Fitting an antibody to a helical patch on an Hpt domain-containing protein

The binder covers a mostly helical patch on an Hpt domain-containing protein from Sunxiuqinia elliptica. The patch includes a short loop and is rich in aspartate and glutamate, with arginine, lysine, histidine and phenylalanine among them. Nothing described here has been made or tested, so structures and outcomes alike are predictions.

Target sequence: MSNKKNITSYSLKTVRAFAQDDEQSLRLILQSFVSSSQENLQRLKHDLKEGDSDELAELAHKMLAMFRQLEADEIVQLLKQLEEKNTPFEQREARAQQVIPLIEQLLQEIKTSYQLH

Starting antibody Fv: VH: EVQLQESGPSLVKPSQTLSLTCSVTGDSVTSNVWSWIRKFPGNKLEYMGYINYGGSTFYHPSLKSRISITRDTSKNQYYLQLNSVTTEDTATYYCARNSGKYWGQGTSVTVSS VL: DIVLTQSPATLSVTPGDSVSLSCRASQSVLILLHWYQQKSHESPRLLIKYASTLESGIPSRFSGSGSGTDFTLSINSVETEDFGMYFCQQKLDDLYTFGGGTKLEIK

Computed backbone of the complex, before any changes:
Amino acid sequence: MSNKKNITSYSLKTVRAFAQDDEQSLRLILQSFVSSSQENLQRLKHDLKEGDSDELAELAHKMLAMFRQLEADEIVQLLKQLEEKNTPFEQREARAQQVIPLIEQLLQEIKTSYQLH
Amino acid sequence: EVQLQESGPSLVKPSQTLSLTCSVTGDSVTSNVWSWIRKFPGNKLEYMGYINYGGSTFYHPSLKSRISITRDTSKNQYYLQLNSVTTEDTATYYCARNSGKYWGQGTSVTVSS
Amino acid sequence: DIVLTQSPATLSVTPGDSVSLSCRASQSVLILLHWYQQKSHESPRLLIKYASTLESGIPSRFSGSGSGTDFTLSINSVETEDFGMYFCQQKLDDLYTFGGGTKLEIK
Repeated sequence: MSNKKNITSYSLKTVRAFAQDDEQSLRLILQSFVSSSQENLQRLKHDLKEGDSDELAELAHKMLAMFRQLEADEIVQLLKQLEEKNTPFEQREARAQQVIPLIEQLLQEIKTSYQLH
Repeated sequence: EVQLQESGPSLVKPSQTLSLTCSVTGDSVTSNVWSWIRKFPGNKLEYMGYINYGGSTFYHPSLKSRISITRDTSKNQYYLQLNSVTTEDTATYYCARNSGKYWGQGTSVTVSS
Repeated sequence: DIVLTQSPATLSVTPGDSVSLSCRASQSVLILLHWYQQKSHESPRLLIKYASTLESGIPSRFSGSGSGTDFTLSINSVETEDFGMYFCQQKLDDLYTFGGGTKLEIK
């Protein structure tokens, strides 16, 4: 079985509603989501390297809003754990290391499915 | 509210050691990354180094042989030690949380014979 | 070292003008570029983090853009409290370097 069979589930129902059944609008929204998420991954990896607990929580909070819109429940659960400052940083770091590949796989699947750049 | 305050001498003689203290309130020195930055006459900023949550340090390569950044978790303080100073080390010294959101007020240090 | 070159060195403007300040990196720093304001006798104040994210409490007339090597800080309708020094800082490697600064002064 390939790793793609274990990609976290998601739904584009909310995003399609925002696009009002217009495929060009849908692609623009998804491209913006992919671009923003790629930048947030760069930031996430940097915050982990620096051990910056507050920045990590702030970024997780920002990312939660976007992934809730996609109903990506596994990613949302892991981001909630990153947001929690009362959890020891080493535990949050472990959760971040789990969520990064899930987000990367989700973004790649969306890029492939909608032929985004 | 996170607050940082530098303390230490304002005048140091050449070849001596500059020792500065940063007192932190509202956060722990064992959380986040804590840095020292200095501003030279002429408004040039130089990042000197950091101590991270686990106690690991980074130092500017040009200072590596002379600099030490340490902490005392019981006092919630971290320290800058700069050995063998010269007049070129005259600057305003800042402690900061590395995110850049919180800075001390700065302390002016003159190195003069 | 990653060198950040800020331009112009000095920008003289009248309150109400809109301005853009440039920061160029000697190599790509991705989005790991931050902007600070420093007024006389004050500590640096973080304005923009990660190239374009406005820091909490900073007025919305400030904005940042760019990635890679070319970055811009924009101030829409400069106010009298905005005059002072502006610095960019990169955080790609552990040696975090600053630009030389742009002085924003009243015309």

H: and L: mark the binder's heavy and light chains, and residues without a prefix belong to the target. Numbering is sequential along each chain. Each design is made from, and compared with, the best so far, called the baseline.

At the start, the light chain meets Glu39, Gln42, Arg43, His46 and Asp47, while the heavy chain covers Gly51, Ser53, Asp54 and Phe89. Both reach Glu50.

Following the edit of L:Tyr50 to His, the binder is predicted to bind far more weakly. The tyrosine, in CDR-L2, rests against Arg43 and His46 and hydrogen-bonds to Asp47. Histidine yields no reliable model of the complex, perhaps because its shorter side chain cannot span those residues.

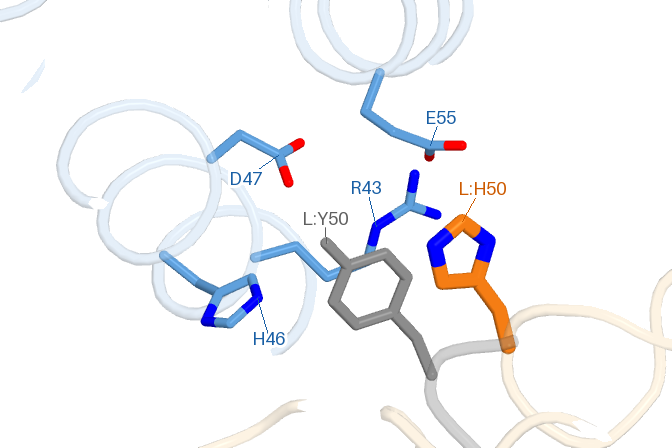
L:Tyr50 to His beside Arg43, His46 and Asp47, with the old side chain gray, the new one orange and target residues blue. Here and below, any dashes link polar atoms that lie close in one sampled model; some don't hold up in repeat predictions, and the text doesn't count them.

If L:Ile31 changes to Glu, the baseline is expected to remain by far the better binder. This CDR-L1 isoleucine lies against Glu39. The variant cannot be placed with confidence, but repulsion between the glutamates is a plausible cause.

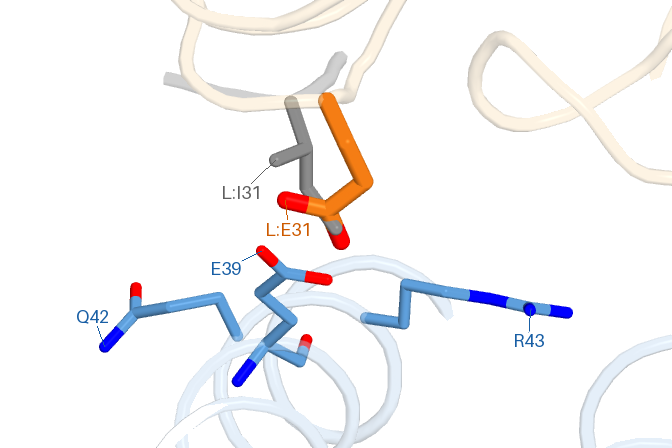
L:Ile31 to Glu near Glu39, Gln42 and Arg43.

Here L:Leu32 to His sharply lowers predicted binding. The leucine, also in CDR-L1, offers His46 a nonpolar surface. A more polar ring may cover it poorly, though there is no dependable structure to check.

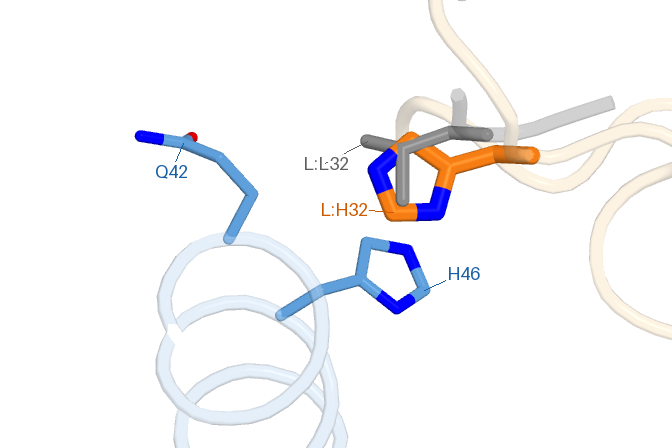
L:Leu32 to His beside Gln42 and His46.

The H:Tyr53 to Asn design has a tighter modelled grip and becomes the baseline. In CDR-H2, tyrosine leans on Gly51 and Phe89, whereas asparagine only grazes them. The reduced contact does not explain the gain.

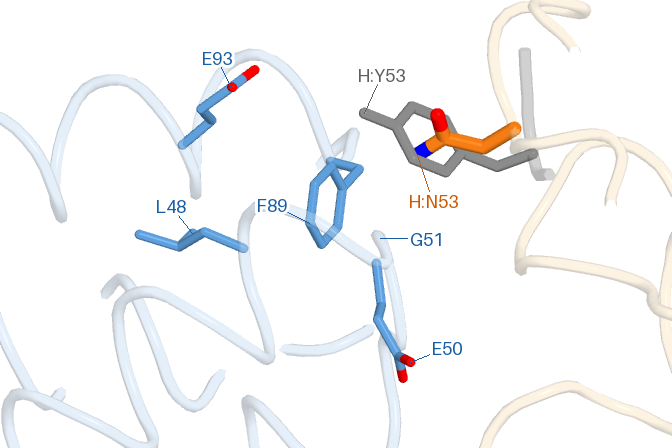
H:Tyr53 to Asn near Gly51 and Phe89.

As a variant of this baseline, L:Ile31 to Phe is a much weaker predicted binder. Isoleucine now touches Glu39 and Gln42, and with phenylalanine no convincing bound arrangement emerges. The larger ring may be hard to accommodate among its present neighbours.

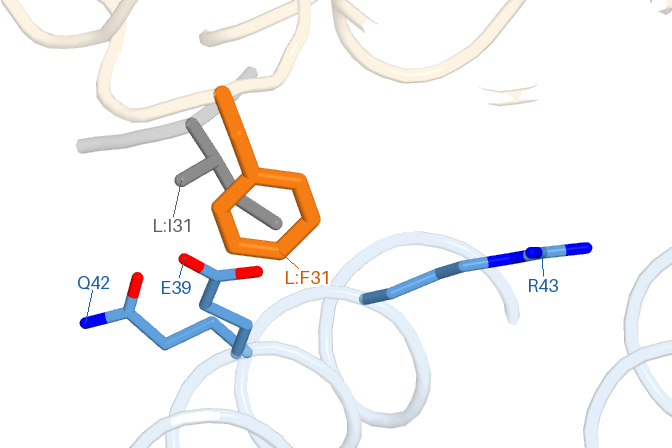
L:Ile31 to Phe near Glu39, Gln42 and Arg43.

Following H:Val33 to Arg, L:Ile31 to Phe and L:Leu32 to Phe together, the binder is predicted to bind more strongly, and all three edits carry forward. In CDR-H1, H:Arg33 keeps valine's contact with Glu50 and adds a hydrogen bond to the backbone of Lys49, bringing positive charge to an acidic spot. L:Phe31 reaches Arg43 as well as Glu39 and Gln42, and L:Phe32 stays on His46.

Elsewhere, H:Asn32 loses its hydrogen bond to Ser53, L:Tyr50 its packing against His46, and L:Asp94 its salt bridge to Lys49. No single edit can take the credit, but notice that L:Phe31, harmful alone, is at least tolerated in this company.

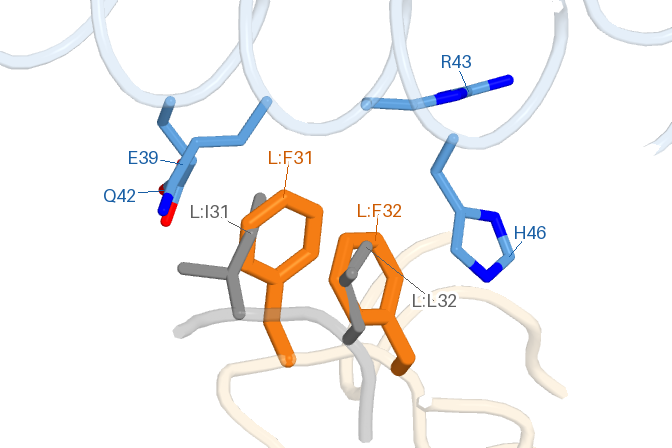
L:Ile31 to Phe and L:Leu32 to Phe beside Glu39, Gln42, Arg43 and His46.

If H:Ser99 changes to Asp, the baseline is outperformed in predicted binding, so this edit is kept. The CDR-H3 serine hardly reaches Asp52, while aspartate settles against it, despite the like charges of Asp54 and Glu55 nearby. The benefit may be indirect, since hydrogen bonds appear from H:Asn98 to Asp52, from H:Arg33 to the Glu50 backbone, and once again from H:Asn32 to the Ser53 backbone.

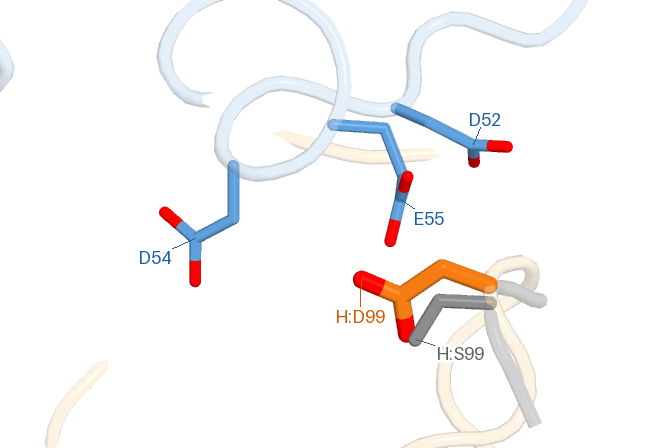
H:Ser99 to Asp among Asp52, Asp54 and Glu55.

Here L:Lys91 to Glu with L:Leu92 to Ile greatly lowers computed binding. In the baseline, the backbones of these CDR-L3 residues hydrogen-bond to His46 and Lys49 respectively, and L:Lys91 forms salt bridges with Glu50 and Asp52. The variant has no trustworthy placement. Charge reversal is the likelier culprit, although the edits are not separated.

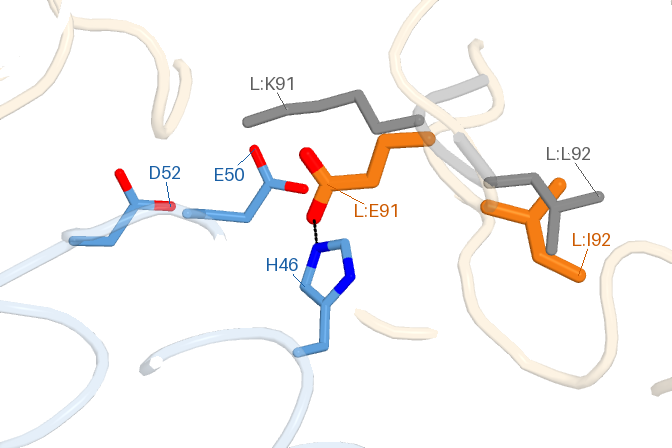
L:Lys91 to Glu and L:Leu92 to Ile near His46, Glu50 and Asp52.

With H:Asn32 to Leu and L:Leu92 to Ser, the modelled grip is looser than the baseline's. Leucine in CDR-H1 cannot supply asparagine's side-chain hydrogen bond to Ser53, and merely brushes that residue and Gly51. L:Ser92 loses the backbone bond to Lys49 and just skims His46, while H:Asn98 lets go of Asp52. These losses apparently outweigh gains that include a restored salt bridge from L:Asp94 to Lys49.

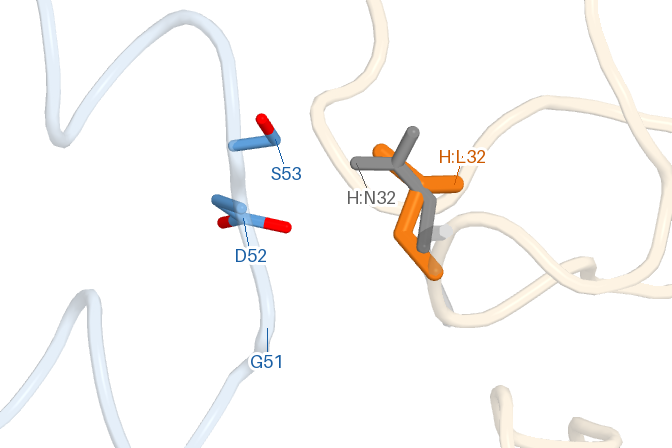
H:Asn32 to Leu beside Gly51, Asp52 and Ser53.

As a variant of the same baseline, H:Asn98 to Lys with L:Lys49 to Tyr is a far weaker predicted binder. The edits remove a CDR-H3 asparagine that hydrogen-bonds to Glu50 and Asp52, and a framework lysine that pairs with Glu55 and Glu58. Either loss could matter, and the new complex is too uncertain to tell.

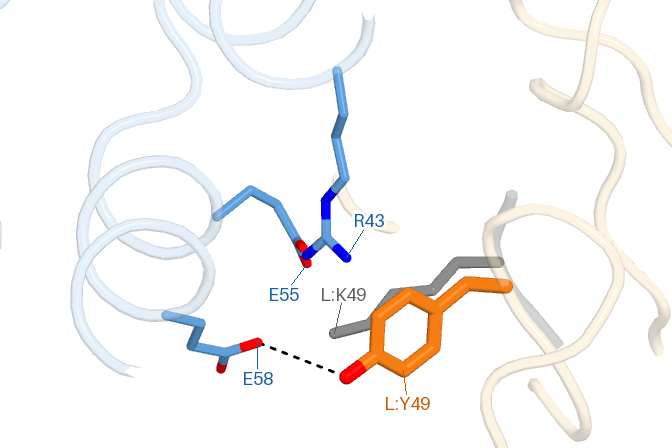
L:Lys49 to Tyr near Arg43, Glu55 and Glu58.

Following H:Asn53 to Arg and L:Phe32 to Tyr, the binder is predicted to bind more strongly, and both edits join the baseline. Like the residues they replace, H:Arg53 lies on Phe89 and L:Tyr32 on His46. The visible gain is at L:Tyr50, which now presses against His46 and Asp47 and adds a hydrogen bond to His46, although L:Lys91 loses its salt bridge to Asp52. The pair may seat the light chain better on this helix.

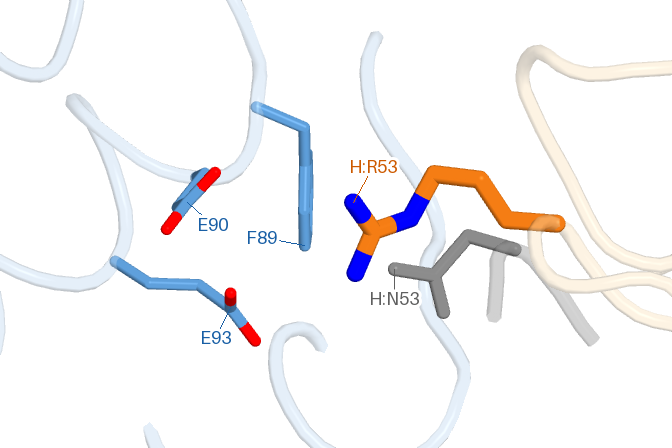
H:Asn53 to Arg beside Phe89, Glu90 and Glu93.

If L:Tyr32 changes to Gln, the baseline is expected to stay much the better binder. Glutamine keeps the contact with His46 and even adds a hydrogen bond, but L:Phe31 loses its packing against Arg43, as does L:Tyr50 against Asp47. The tyrosine ring seems to support its neighbours in a way the new bond cannot replace.

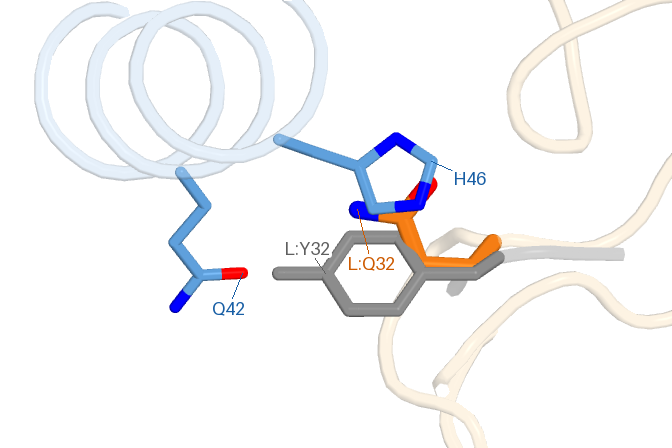
L:Tyr32 to Gln beside Gln42 and His46.

Here H:Asn98 to Tyr, L:Phe31 to Ile and L:Leu92 to Tyr together steeply lower predicted binding. They replace the asparagine bonded to Glu50 and Asp52, take the ring away from Glu39, Gln42 and Arg43, and enlarge a residue that by now scarcely meets His46 and Lys49. With no credible bound structure, the blame cannot be divided.

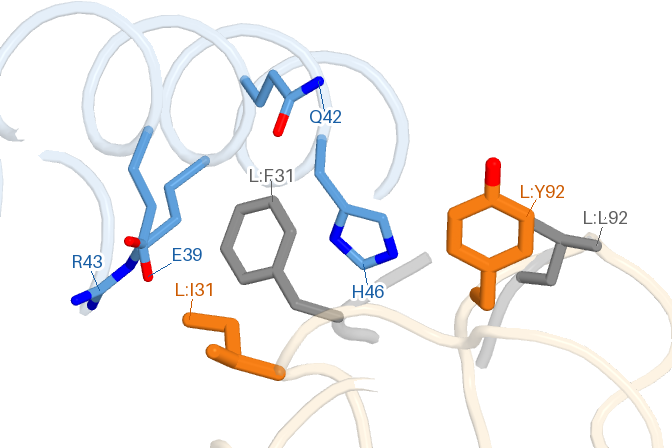
L:Phe31 to Ile and L:Leu92 to Tyr with Glu39, Gln42, Arg43 and His46.

The L:Tyr32 to His design's computed grip is far looser. Histidine still touches His46, but L:Tyr50 loses its packing against His46 and Asp47, and H:Lys101 against Glu55. A new salt bridge from L:Asp93 to Lys49 does not rescue it. Since leucine, phenylalanine and tyrosine all serve here, nonpolar surface probably matters more than simply having a ring.

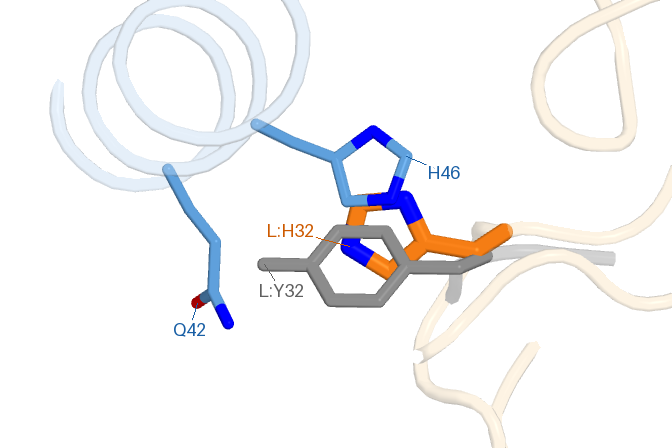
L:Tyr32 to His beside Gln42 and His46.

As a variant of the baseline, the design with H:Asn98 to Lys, H:Lys101 to Arg and L:Tyr96 to Arg is a much weaker predicted binder. H:Arg101 preserves the CDR-H3 salt bridges to Glu55 and Glu58, and both H:Lys98 and L:Arg96 pair with Glu50. However, H:Asn98's bond to Asp52 and L:Tyr96's packing against Glu50 disappear, along with H:Asn32's bond to Ser53 and a salt bridge that H:Arg33 makes to Glu50 in the baseline. Too many positive groups may be competing for one carboxylate.

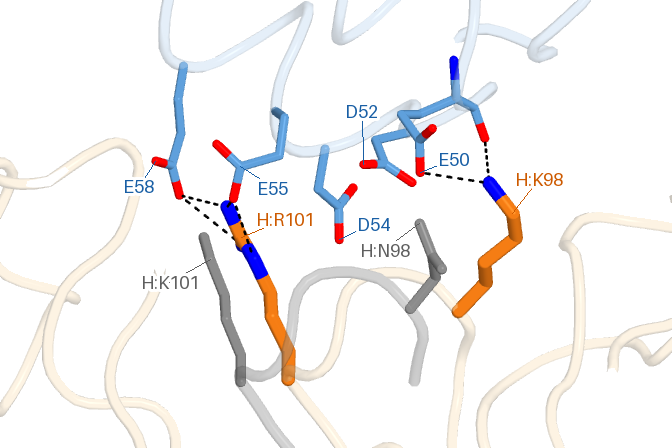
H:Lys101 to Arg and H:Asn98 to Lys near Glu50, Asp52, Glu55 and Glu58.

Following H:Arg33 to His, L:Tyr50 to Arg and L:Lys91 to Asn, the binder is predicted to bind far more weakly. Glu50 loses its salt-bridge partners H:Arg33 and L:Lys91, and the tyrosine spanning Arg43, His46 and Asp47 gives way to a charge that Arg43 could repel. Any of these might contribute, as the variant's position on the target is unresolved.

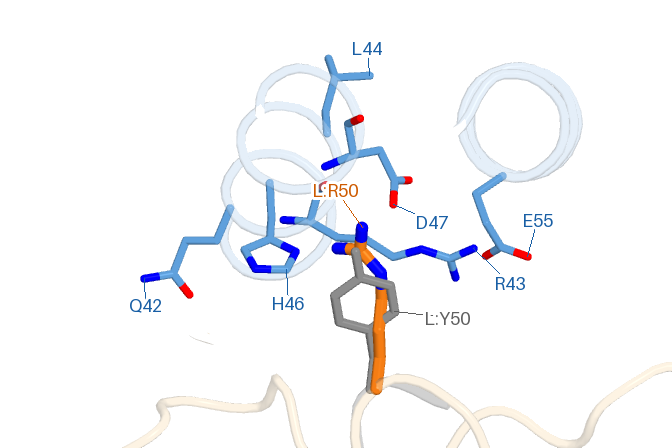
L:Tyr50 to Arg, laid onto the baseline's pose, near Arg43, His46 and Asp47.

The best design overall carries H:Val33 to Arg, H:Tyr53 to Arg, H:Ser99 to Asp, L:Ile31 to Phe and L:Leu32 to Tyr. It is predicted to bind far better than the start, with a confidently modelled interface.

Final sequence: VH: EVQLQESGPSLVKPSQTLSLTCSVTGDSVTSNRWSWIRKFPGNKLEYMGYINRGGSTFYHPSLKSRISITRDTSKNQYYLQLNSVTTEDTATYYCARNDGKYWGQGTSVTVSS VL: DIVLTQSPATLSVTPGDSVSLSCRASQSVLFYLHWYQQKSHESPRLLIKYASTLESGIPSRFSGSGSGTDFTLSINSVETEDFGMYFCQQKLDDLYTFGGGTKLEIK

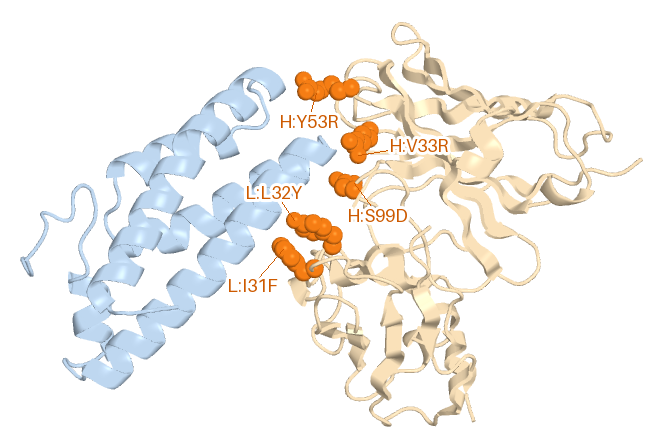
The whole final complex, with the target pale blue, the binder pale orange and the side chains that differ from the start as orange spheres.

Along the helix from Glu39 to Asp47, the predictions favor broad, largely nonpolar side chains: L:Tyr50 for packing and hydrogen bonds, tyrosine or phenylalanine at L:32, and L:Phe31, which succeeds only alongside other edits. They disfavor histidine at L:50 or L:32, glutamine at L:32 and glutamate at L:31. Beside Phe89, H:53 is more permissive, accepting asparagine or arginine.

From Glu50 to Glu58, they favor a mixture of positive charges (H:Arg33, H:Arg97, H:Lys101, L:Lys49 and L:Lys91) and neutral hydrogen-bonding groups (H:Asn32, H:Asn98 and L:Tyr96), though the evidence comes from contacts and combined edits. Designs that strip positive charge from around Glu50, or crowd more in at the expense of its neutral partners, fare poorly. Even the acidic H:Asp99 helps here, so the predictions favor judging each side chain by its effect on its neighbours' contacts as well as by its own charge.